# Reading an antibody interface through its variants

The target is a bacterial helix-turn-helix domain-containing protein, possibly a single domain of it.

Target sequence: MQAQEQLYTVKEVAEILKTGVNYVYKLKNAGLLRFLVIGRLKCRKSELERFLSEYEGYDITDPFNIKPIDKEGTYETEENAHNN

Starting antibody Fv, with the heavy chain (HC) and light chain (LC) each numbered sequentially: VH: EVKLVESGGGLVKLGGSLKLSCAASGFTFSDYAMSWVRQTPEKRLELVAAINPNGGLTYYPDTVKGLFTISRDNAKNTLYLQMSRLKSEDTALYYCTRSLNKGAFVGLFDYWGQGTSVTVSS VL: DIVLTQSTSSLSASLGDRVTITCRASQDISDYLSWYQQRPDGTVKLLIYYASTLQSGVPSRFSGSGSGTDYSLTITNLEQEDIATYFCQQTYKPKSPTFGGGTKLEIK

Backbone model:
């Protein structure tokens, strides 16, 4: 079976995301990416896939203050956010 | 002690508008995402709006998108829900809720207010 | 949307009993399951999150278990103050969290 669950260390998650380990800790602390404690922190492959799928379309440079990504030719204006 | 106190509910006609308020105290309001959750007469719970800590990101389910507007005034520690074009299905007890996670995420509500009742009549 | 089913809408038990309330998800929600207590006066409290993590200030007689699609809340040594309706909630899909229909607990 090729779709078996795998566990990643914090370092492996950082490598997959092409970022640093400190950023991965921020994802965890903000509640965006969940970890298990098996001796040390581990992240399920399925959890990492959920994170990528559910947060597609967002700028998560600051996990404590995420923002939508503007699409080409599409804008969300303050008027649209206040529509009556 | 964390407190959330809703107000502004009442009886309103079909198609009418109403603005709910939630006064927050006992915590740093601007650090937390906030939400409105309603309980229908059938006792079902539904998320109806959420807003991140600085107010820059909002969420609405399709049932109220374009009709309800969540907002916050972090200087006044107050959360708001502007409701427009109200329908009988909007009759519910409306709870102000705080997210457990301090970031820009909704869904786990560690503190709830007492609720404010909205009744939409024909 | 992920549907959460609490198959028992009402149950009665005696003081001191152990009770178990169940919640079934329409898909695997990977322990993104929380439990809330709504007392008769309307007061709502978070009890359990991430399936089994006890919220601060909640008595240890409350516990959560389960995985995948099947989750349970267990209350031991039932007390009068535990008269309430209990709701499960999933946050697996953070943009569309949903609640179960509730289970009303009464003391005989």
């Amino acid at each position: 079976m090729q779709a078996q669950e795998q566990l990643y260390t914090v370092k492996e998650v950082a490598e997959i995301l092409k970022t640093g380990v400190n950023y991965v800790y921020k994802l965890k602390n903000a509640g965006l990416l969940r970890f298990l404690v098996i001796g040390r922190l581990k992240c399920r492959k399925s959890e990492l896939e959920r994170f990528l799928s559910e947060y597609e379309g967002y700028d998560i440079t600051d996990p404590f203050n995420i923002k939508p990504i503007d699409k080409e030719g599409t804008y969300e204006t303050e008027e649209n956010a206040h529509n009556n | 002690e964390v407190k959330l106190v809703e107000s502004g509910g009442g009886l309103v006609k079909l198609g009418g508008s109403l603005k709910l308020s939630c006064a927050a105290s006992g915590f740093t309001f601007s650090d937390y995402a906030m939400s409105w959750v309603r309980q229908t007469p059938e006792k079902r719970l539904e998320l109806v709006a959420a807003i991140n800590p600085n107010g820059g990101l909002t969420y609405y389910p399709d049932t109220v998108k374009g009709l309800f507007t969540i907002s916050r005034d972090n200087a006044k520690n107050t959360l708001y829900l502007q409701m427009s074009r109200l329908k009988s299905e909007d009759t519910a007890l409306y709870y102000c809720t705080r997210s457990l996670n301090k970031g820009a995420f909704v869904g786990l509500f560690d503190y709830w207010g007492q609720g404010t009742s909205v009744t939409v009549s024909s | 949307d992920i549907v959460l089913t609490q198959s028992t809408s009402s149950l009665s038990a005696s003081l001191g009993d152990r009770v178990t309330i169940t919640c079934r998800a329409s898909q695997d929600i990977s322990d993104y399951l929380s439990w809330y207590q709504q007392r008769p006066d309307g007061t709502v409290k978070l009890l359990i999150y991430y399936a089994s993590t006890l919220q601060s200030g909640v008595p240890s007689r409350f516990s959560g278990s389960g995985s995948g699609t099947d989750y349970s809340l267990t209350i031991t040594n039932l007390e009068q103050e535990d008269i309430a309706t209990y709701f499960c909630q999933q946050t697996y899909k953070p943009k569309s969290p949903t609640f179960g229909g509730g289970t009303k607990l009464e003391i005989k």

Nothing here is measured experimentally; all structures and effects on binding are computational predictions.

## 1. LC Y32F

LC Y32, in CDR-L1, packs against target R34, E47 and R50 and hydrogen-bonds to E47 and R50. With phenylalanine in its place, the binder is predicted to fall far short of the reference, which for now is the starting design.

The variant cannot be placed on the target with confidence. Phenylalanine keeps the ring and lacks only the hydroxyl, so that group's hydrogen bonds are probably essential among these charged side chains. The tyrosine stays.

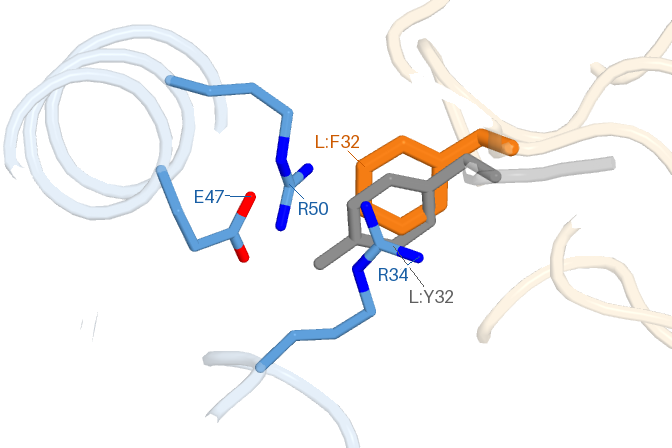
LC Y32F beside target R34, E47 and R50, with the old side chain in gray, the new one in orange and target residues in blue. These views use one predicted model apiece and draw its polar contacts as dashes; the description keeps to bonds found in a majority of the models.

## 2. LC Y32D

Aspartate replaces the same tyrosine that touches target R34, E47 and R50. The probable effect on predicted binding is a severe impairment.

Again no reliable pose emerges. A carboxylate might seem a good partner for the arginines, but aspartate is short, has no ring to pack with and could repel target E47. Together with phenylalanine, it suggests that this site needs both ring and hydroxyl. The reference is unchanged.

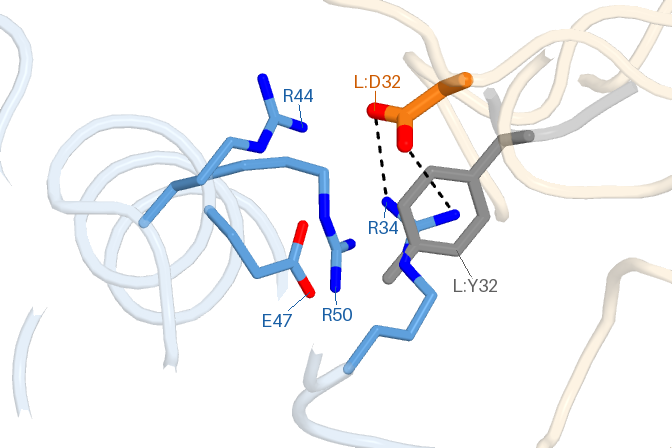
LC Y32D with target R34, R44, E47 and R50.

## 3. HC N54Y/LC K95F

HC N54, in CDR-H2, hydrogen-bonds to target N65, while LC K95, in CDR-L3, lies against target Y58. With both made aromatic, the computed change in binding is an increase, and the pair enters the reference.

HC Y54 packs on target N65 in place of the hydrogen bond. LC F95 contacts target Y55 as well as Y58, and nearby LC K93 gains packing and a salt bridge with target E54. A phenyl ring plausibly suits a pair of tyrosines better than a flexible, charged lysine does. Because the replacements arrive together, however, neither can be given the credit.

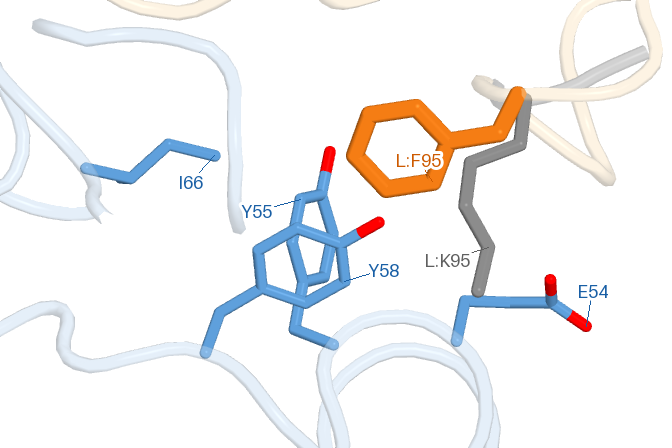
LC K95F with target E54, Y55, Y58 and I66.

## 4. HC P53H

HC P53, in CDR-H2, only grazes target N65. The histidine variant is predicted to bind less well and is dropped.

HC H53 does pack on target N65, but its neighbor HC N52 loses a hydrogen bond to the backbone of target I66. Proline may hold the loop in a shape that positions HC N52. A new contact can come at a greater cost next door.

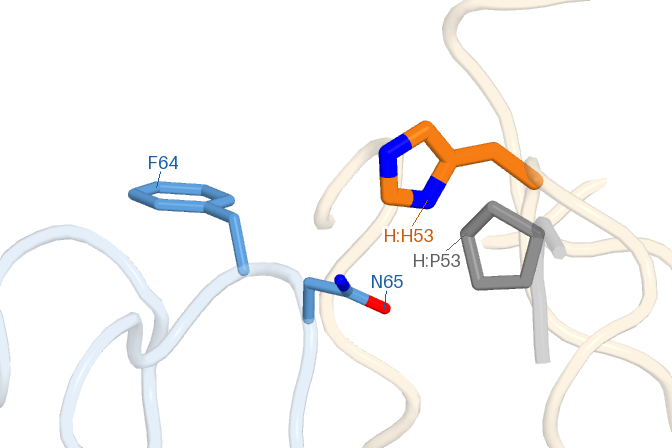
HC P53H with target F64 and N65.

## 5. HC L57Y

HC L57, also in CDR-H2, rests against target loop residues Y58, I66 and P68. Given a tyrosine here, binding is expected to be essentially unaltered.

HC Y57 still packs on target Y58 and P68 and adds a hydrogen bond to Y58, but it gives up the contact with I66. The polar gain and the hydrophobic loss may roughly cancel. The reference keeps its leucine.

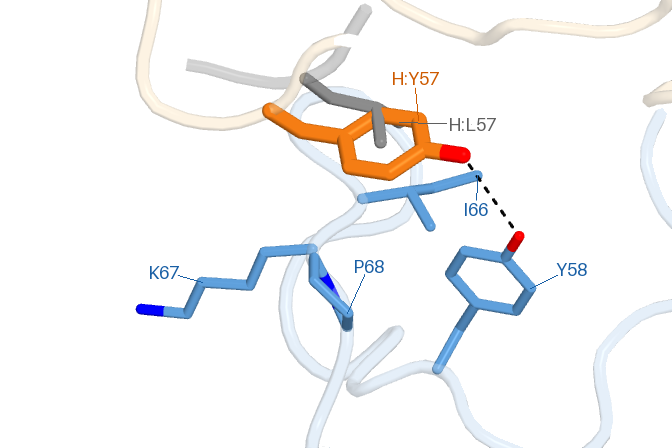
HC L57Y with target Y58, I66, K67 and P68.

## 6. HC K102P

HC K102, in CDR-H3, makes only marginal contact with target F64. With proline here, the modelled engagement with the target strengthens, and this variant becomes the reference.

HC P102 packs on target F64, and HC N101 gains packing on target G31. LC K93 loses its packing on target E54, although the salt bridge remains. Proline's compact nonpolar ring is a natural partner for an aromatic side chain, and its restricted backbone may also steady the loop.

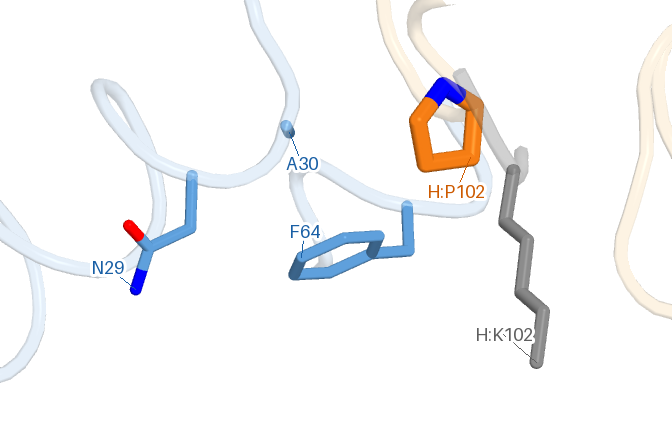
HC K102P with target N29, A30 and F64.

## 7. LC Y32F

Phenylalanine again replaces the tyrosine that packs on target R34 and hydrogen-bonds to E47 and R50, now with HC N54Y/K102P and LC K95F present. The binder is predicted to perform far below the reference.

As before, it has no dependable pose. The gains elsewhere apparently cannot make up for the missing hydroxyl, so LC Y32 is retained.

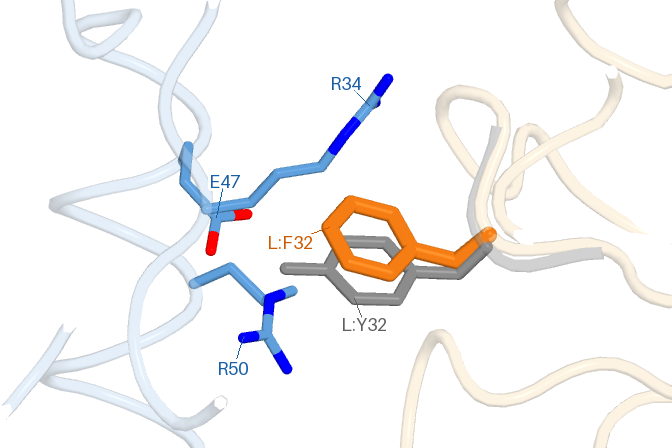
LC Y32F laid onto the earlier design's pose, with target R34, E47 and R50.

## 8. LC Y32F/Y92F

LC Y92, in CDR-L3, packs on target R50 and hydrogen-bonds to it through the backbone, while LC Y32 engages that arginine along with target R34 and E47. With both hydroxyls removed, the prediction is a large impairment.

The model finds no convincing arrangement for the complex, and the reference stands. Since LC Y32F does this on its own, the pair cannot tell us whether LC Y92 needs its hydroxyl.

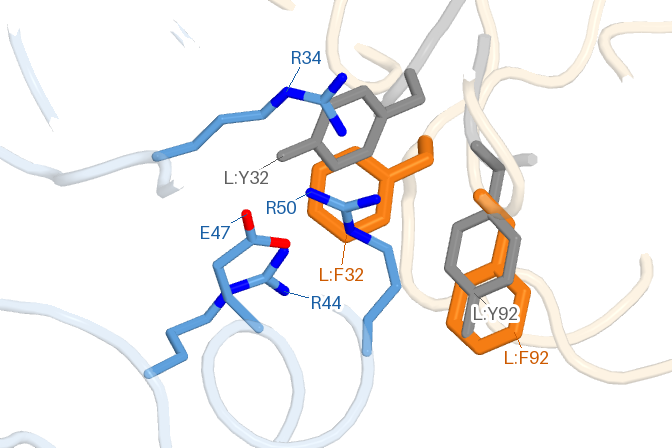
LC Y32F/Y92F with target R34, R44, E47 and R50.

## 9. LC S30E

LC S30, in CDR-L1, just brushes target R34. With glutamate here, computed binding decreases, so the serine remains in the reference.

LC E30 packs on target S46 and makes a backbone hydrogen bond with target R34. It also brings a negative charge close to target E47. Repulsion between the carboxylates probably outweighs the added contacts.

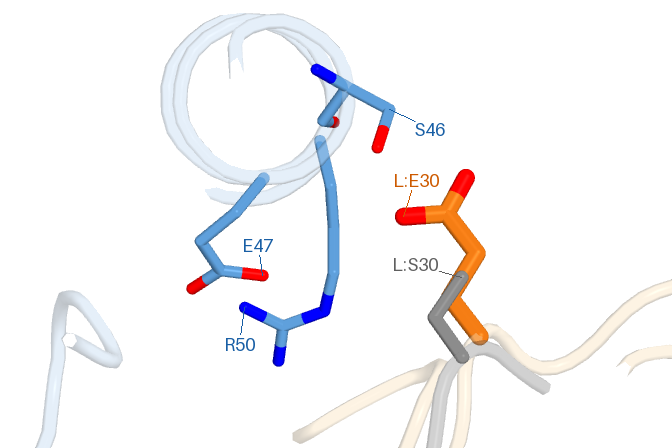
LC S30E with target S46, E47 and R50.

## 10. LC Y92T

Threonine replaces LC Y92, which packs on target R50 and forms a backbone hydrogen bond with it. This variant is expected to bind far worse and is set aside.

Its position on the target is uncertain. Threonine could in principle make the same backbone bond, but its small, branched side chain offers little surface to an arginine. The ring may be needed both for packing and for keeping the backbone in place.

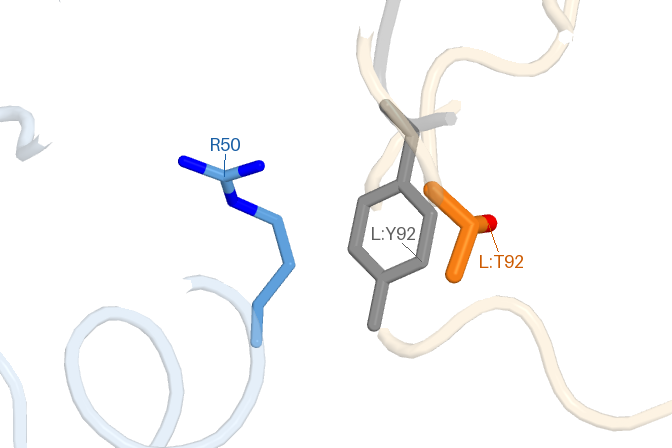
LC Y92T with target R50.

## 11. LC S30Q

Glutamine now replaces LC S30, the serine in faint contact with target R34. Given this replacement, the model expects improved binding, and the variant takes over as the reference.

LC Q30 packs on target S46 and hydrogen-bonds to its backbone, while neighboring LC D31 gains a salt bridge with target R44. The comparison with glutamate is useful because the two side chains are nearly the same size and both reach S46. Glutamine is neutral and can donate a hydrogen bond, which likely lets it use that reach without repelling target E47.

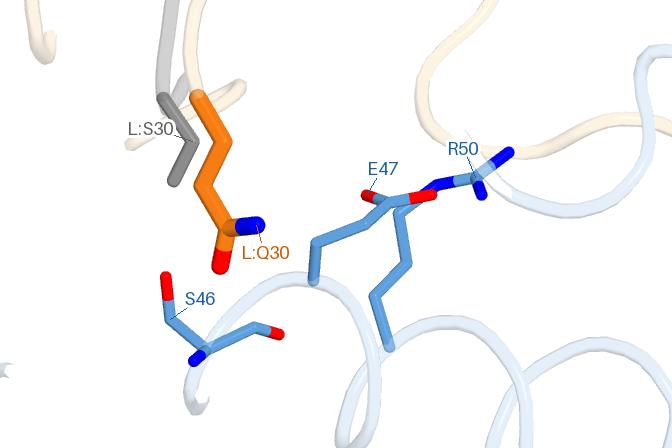
LC S30Q with target S46, E47 and R50.

## 12. HC G56R

HC G56, in CDR-H2, has no consistent contact with the target. With arginine here, predicted engagement fades sharply, and the glycine is kept.

No trustworthy pose is found, and the contacts do not explain why. Glycine may permit a backbone turn that other residues adopt poorly, or there may be no room for a long side chain.

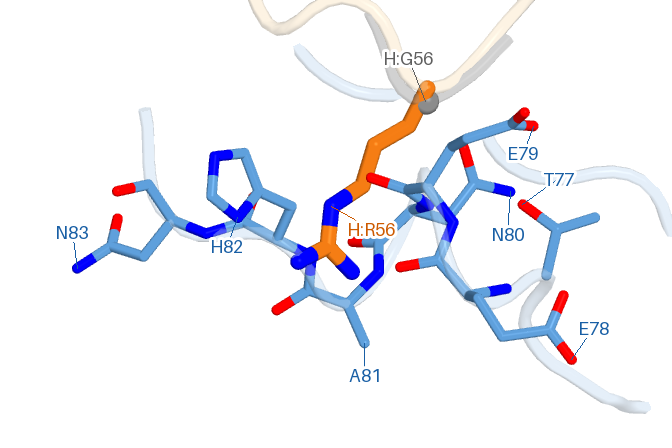
HC G56R laid onto the earlier design's pose, with target residues T77 to N83.

## 13. LC T91N

LC T91, in CDR-L3, makes a backbone hydrogen bond with target R50. With asparagine in its place, the binder is predicted to underperform the reference by a wide margin, so the threonine stays.

LC N91 scarcely reaches target R50, and the losses spread. HC N101 no longer packs on target G31, HC G103 loses its backbone-to-backbone hydrogen bond with target A30, and the salt bridge from LC D31 to target R44 disappears. Changes across both chains suggest that the threonine helps set how the whole antibody sits on the target.

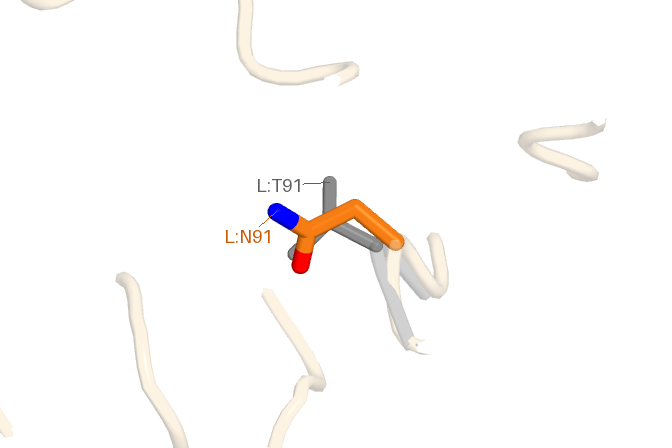
LC T91N, with no target residue near enough to be drawn.

## 14. HC A104V

HC A104, in CDR-H3, lightly touches target A30, G31, L32 and Y55. For modelled binding, valine here is a probable wash.

HC V104 packs on target G31 and L32, so the extra bulk appears to fit. The contacts do not show why this brings no clear benefit. Alanine remains in the reference.

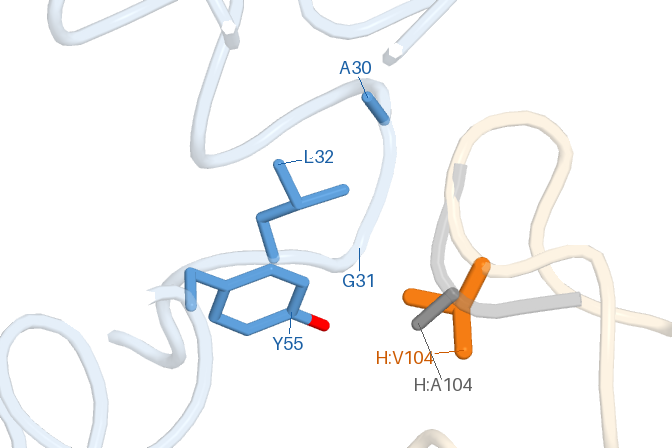
HC A104V with target A30, G31, L32 and Y55.

## 15. LC Y92I

Isoleucine replaces LC Y92, whose packing and backbone hydrogen bond both involve target R50. The predicted change in binding is a large decrease, and the replacement is not kept.

LC I92 still packs on target R50, but the hydrogen bond is gone. HC Y59 gains packing on target Y58 and LC D31 gains a salt bridge with target R34, while HC N101 and G103 lose their contacts with target G31 and A30, respectively. This looks like a shifted pose. Isoleucine and threonine both branch close to the backbone and lack a flat ring, and either feature could explain their poor predictions.

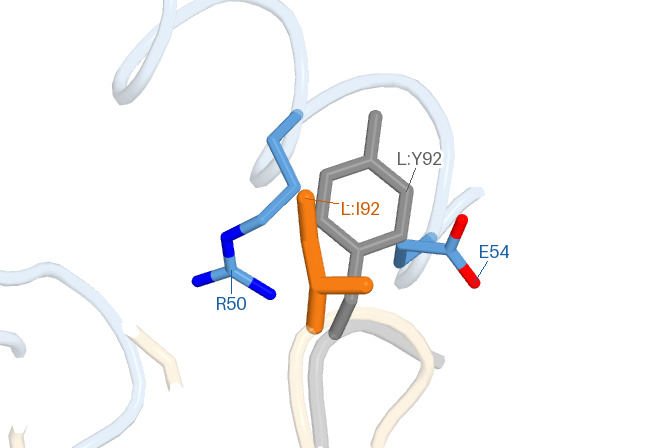
LC Y92I with target R50 and E54.

## The resulting design

The best design overall is variant 11, carrying HC N54Y/K102P and LC S30Q/K95F. Its interface is modelled with confidence, and it is predicted to bind far better than the starting antibody.

Final sequence: VH: EVKLVESGGGLVKLGGSLKLSCAASGFTFSDYAMSWVRQTPEKRLELVAAINPYGGLTYYPDTVKGLFTISRDNAKNTLYLQMSRLKSEDTALYYCTRSLNPGAFVGLFDYWGQGTSVTVSS VL: DIVLTQSTSSLSASLGDRVTITCRASQDIQDYLSWYQQRPDGTVKLLIYYASTLQSGVPSRFSGSGSGTDYSLTITNLEQEDIATYFCQQTYKPFSPTFGGGTKLEIK

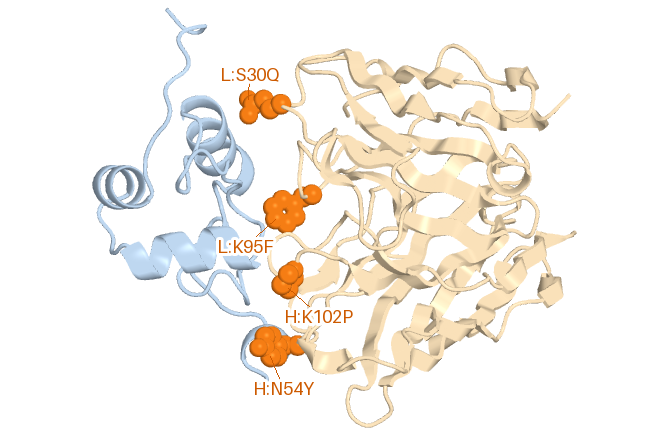
The final complex, with the target in pale blue, the binder in pale orange and side chains that differ from the start as orange spheres.

## What this target wants

The predictions favor, above all, preserving the contacts around target R34, E47 and R50. That means tyrosine at LC 32, with both ring and hydroxyl, and threonine at LC 91 and tyrosine at LC 92, whose backbones bond to target R50. Beside them, a neutral amide at LC 30 reaches target S46, and the acidic LC D31 pairs with target R44.

Elsewhere they favor rings and nonpolar surfaces. Proline at HC 102 suits target F64, next to the CDR-H3 contacts with target A30 and G31. Phenylalanine at LC 95, against target Y55, Y58 and I66, and tyrosine at HC 54, against target N65, are supported as a pair, and they come with a salt bridge from LC K93 to target E54. HC 57 accepts leucine or tyrosine, and HC 104 alanine or valine, with little predicted difference.

The predictions argue against removing the LC Y32 hydroxyl, putting a negative charge near target E47, or using asparagine at LC 91 or threonine or isoleucine at LC 92. They also favor keeping HC P53 and G56, which may shape their loop even though they have little or no contact with the target.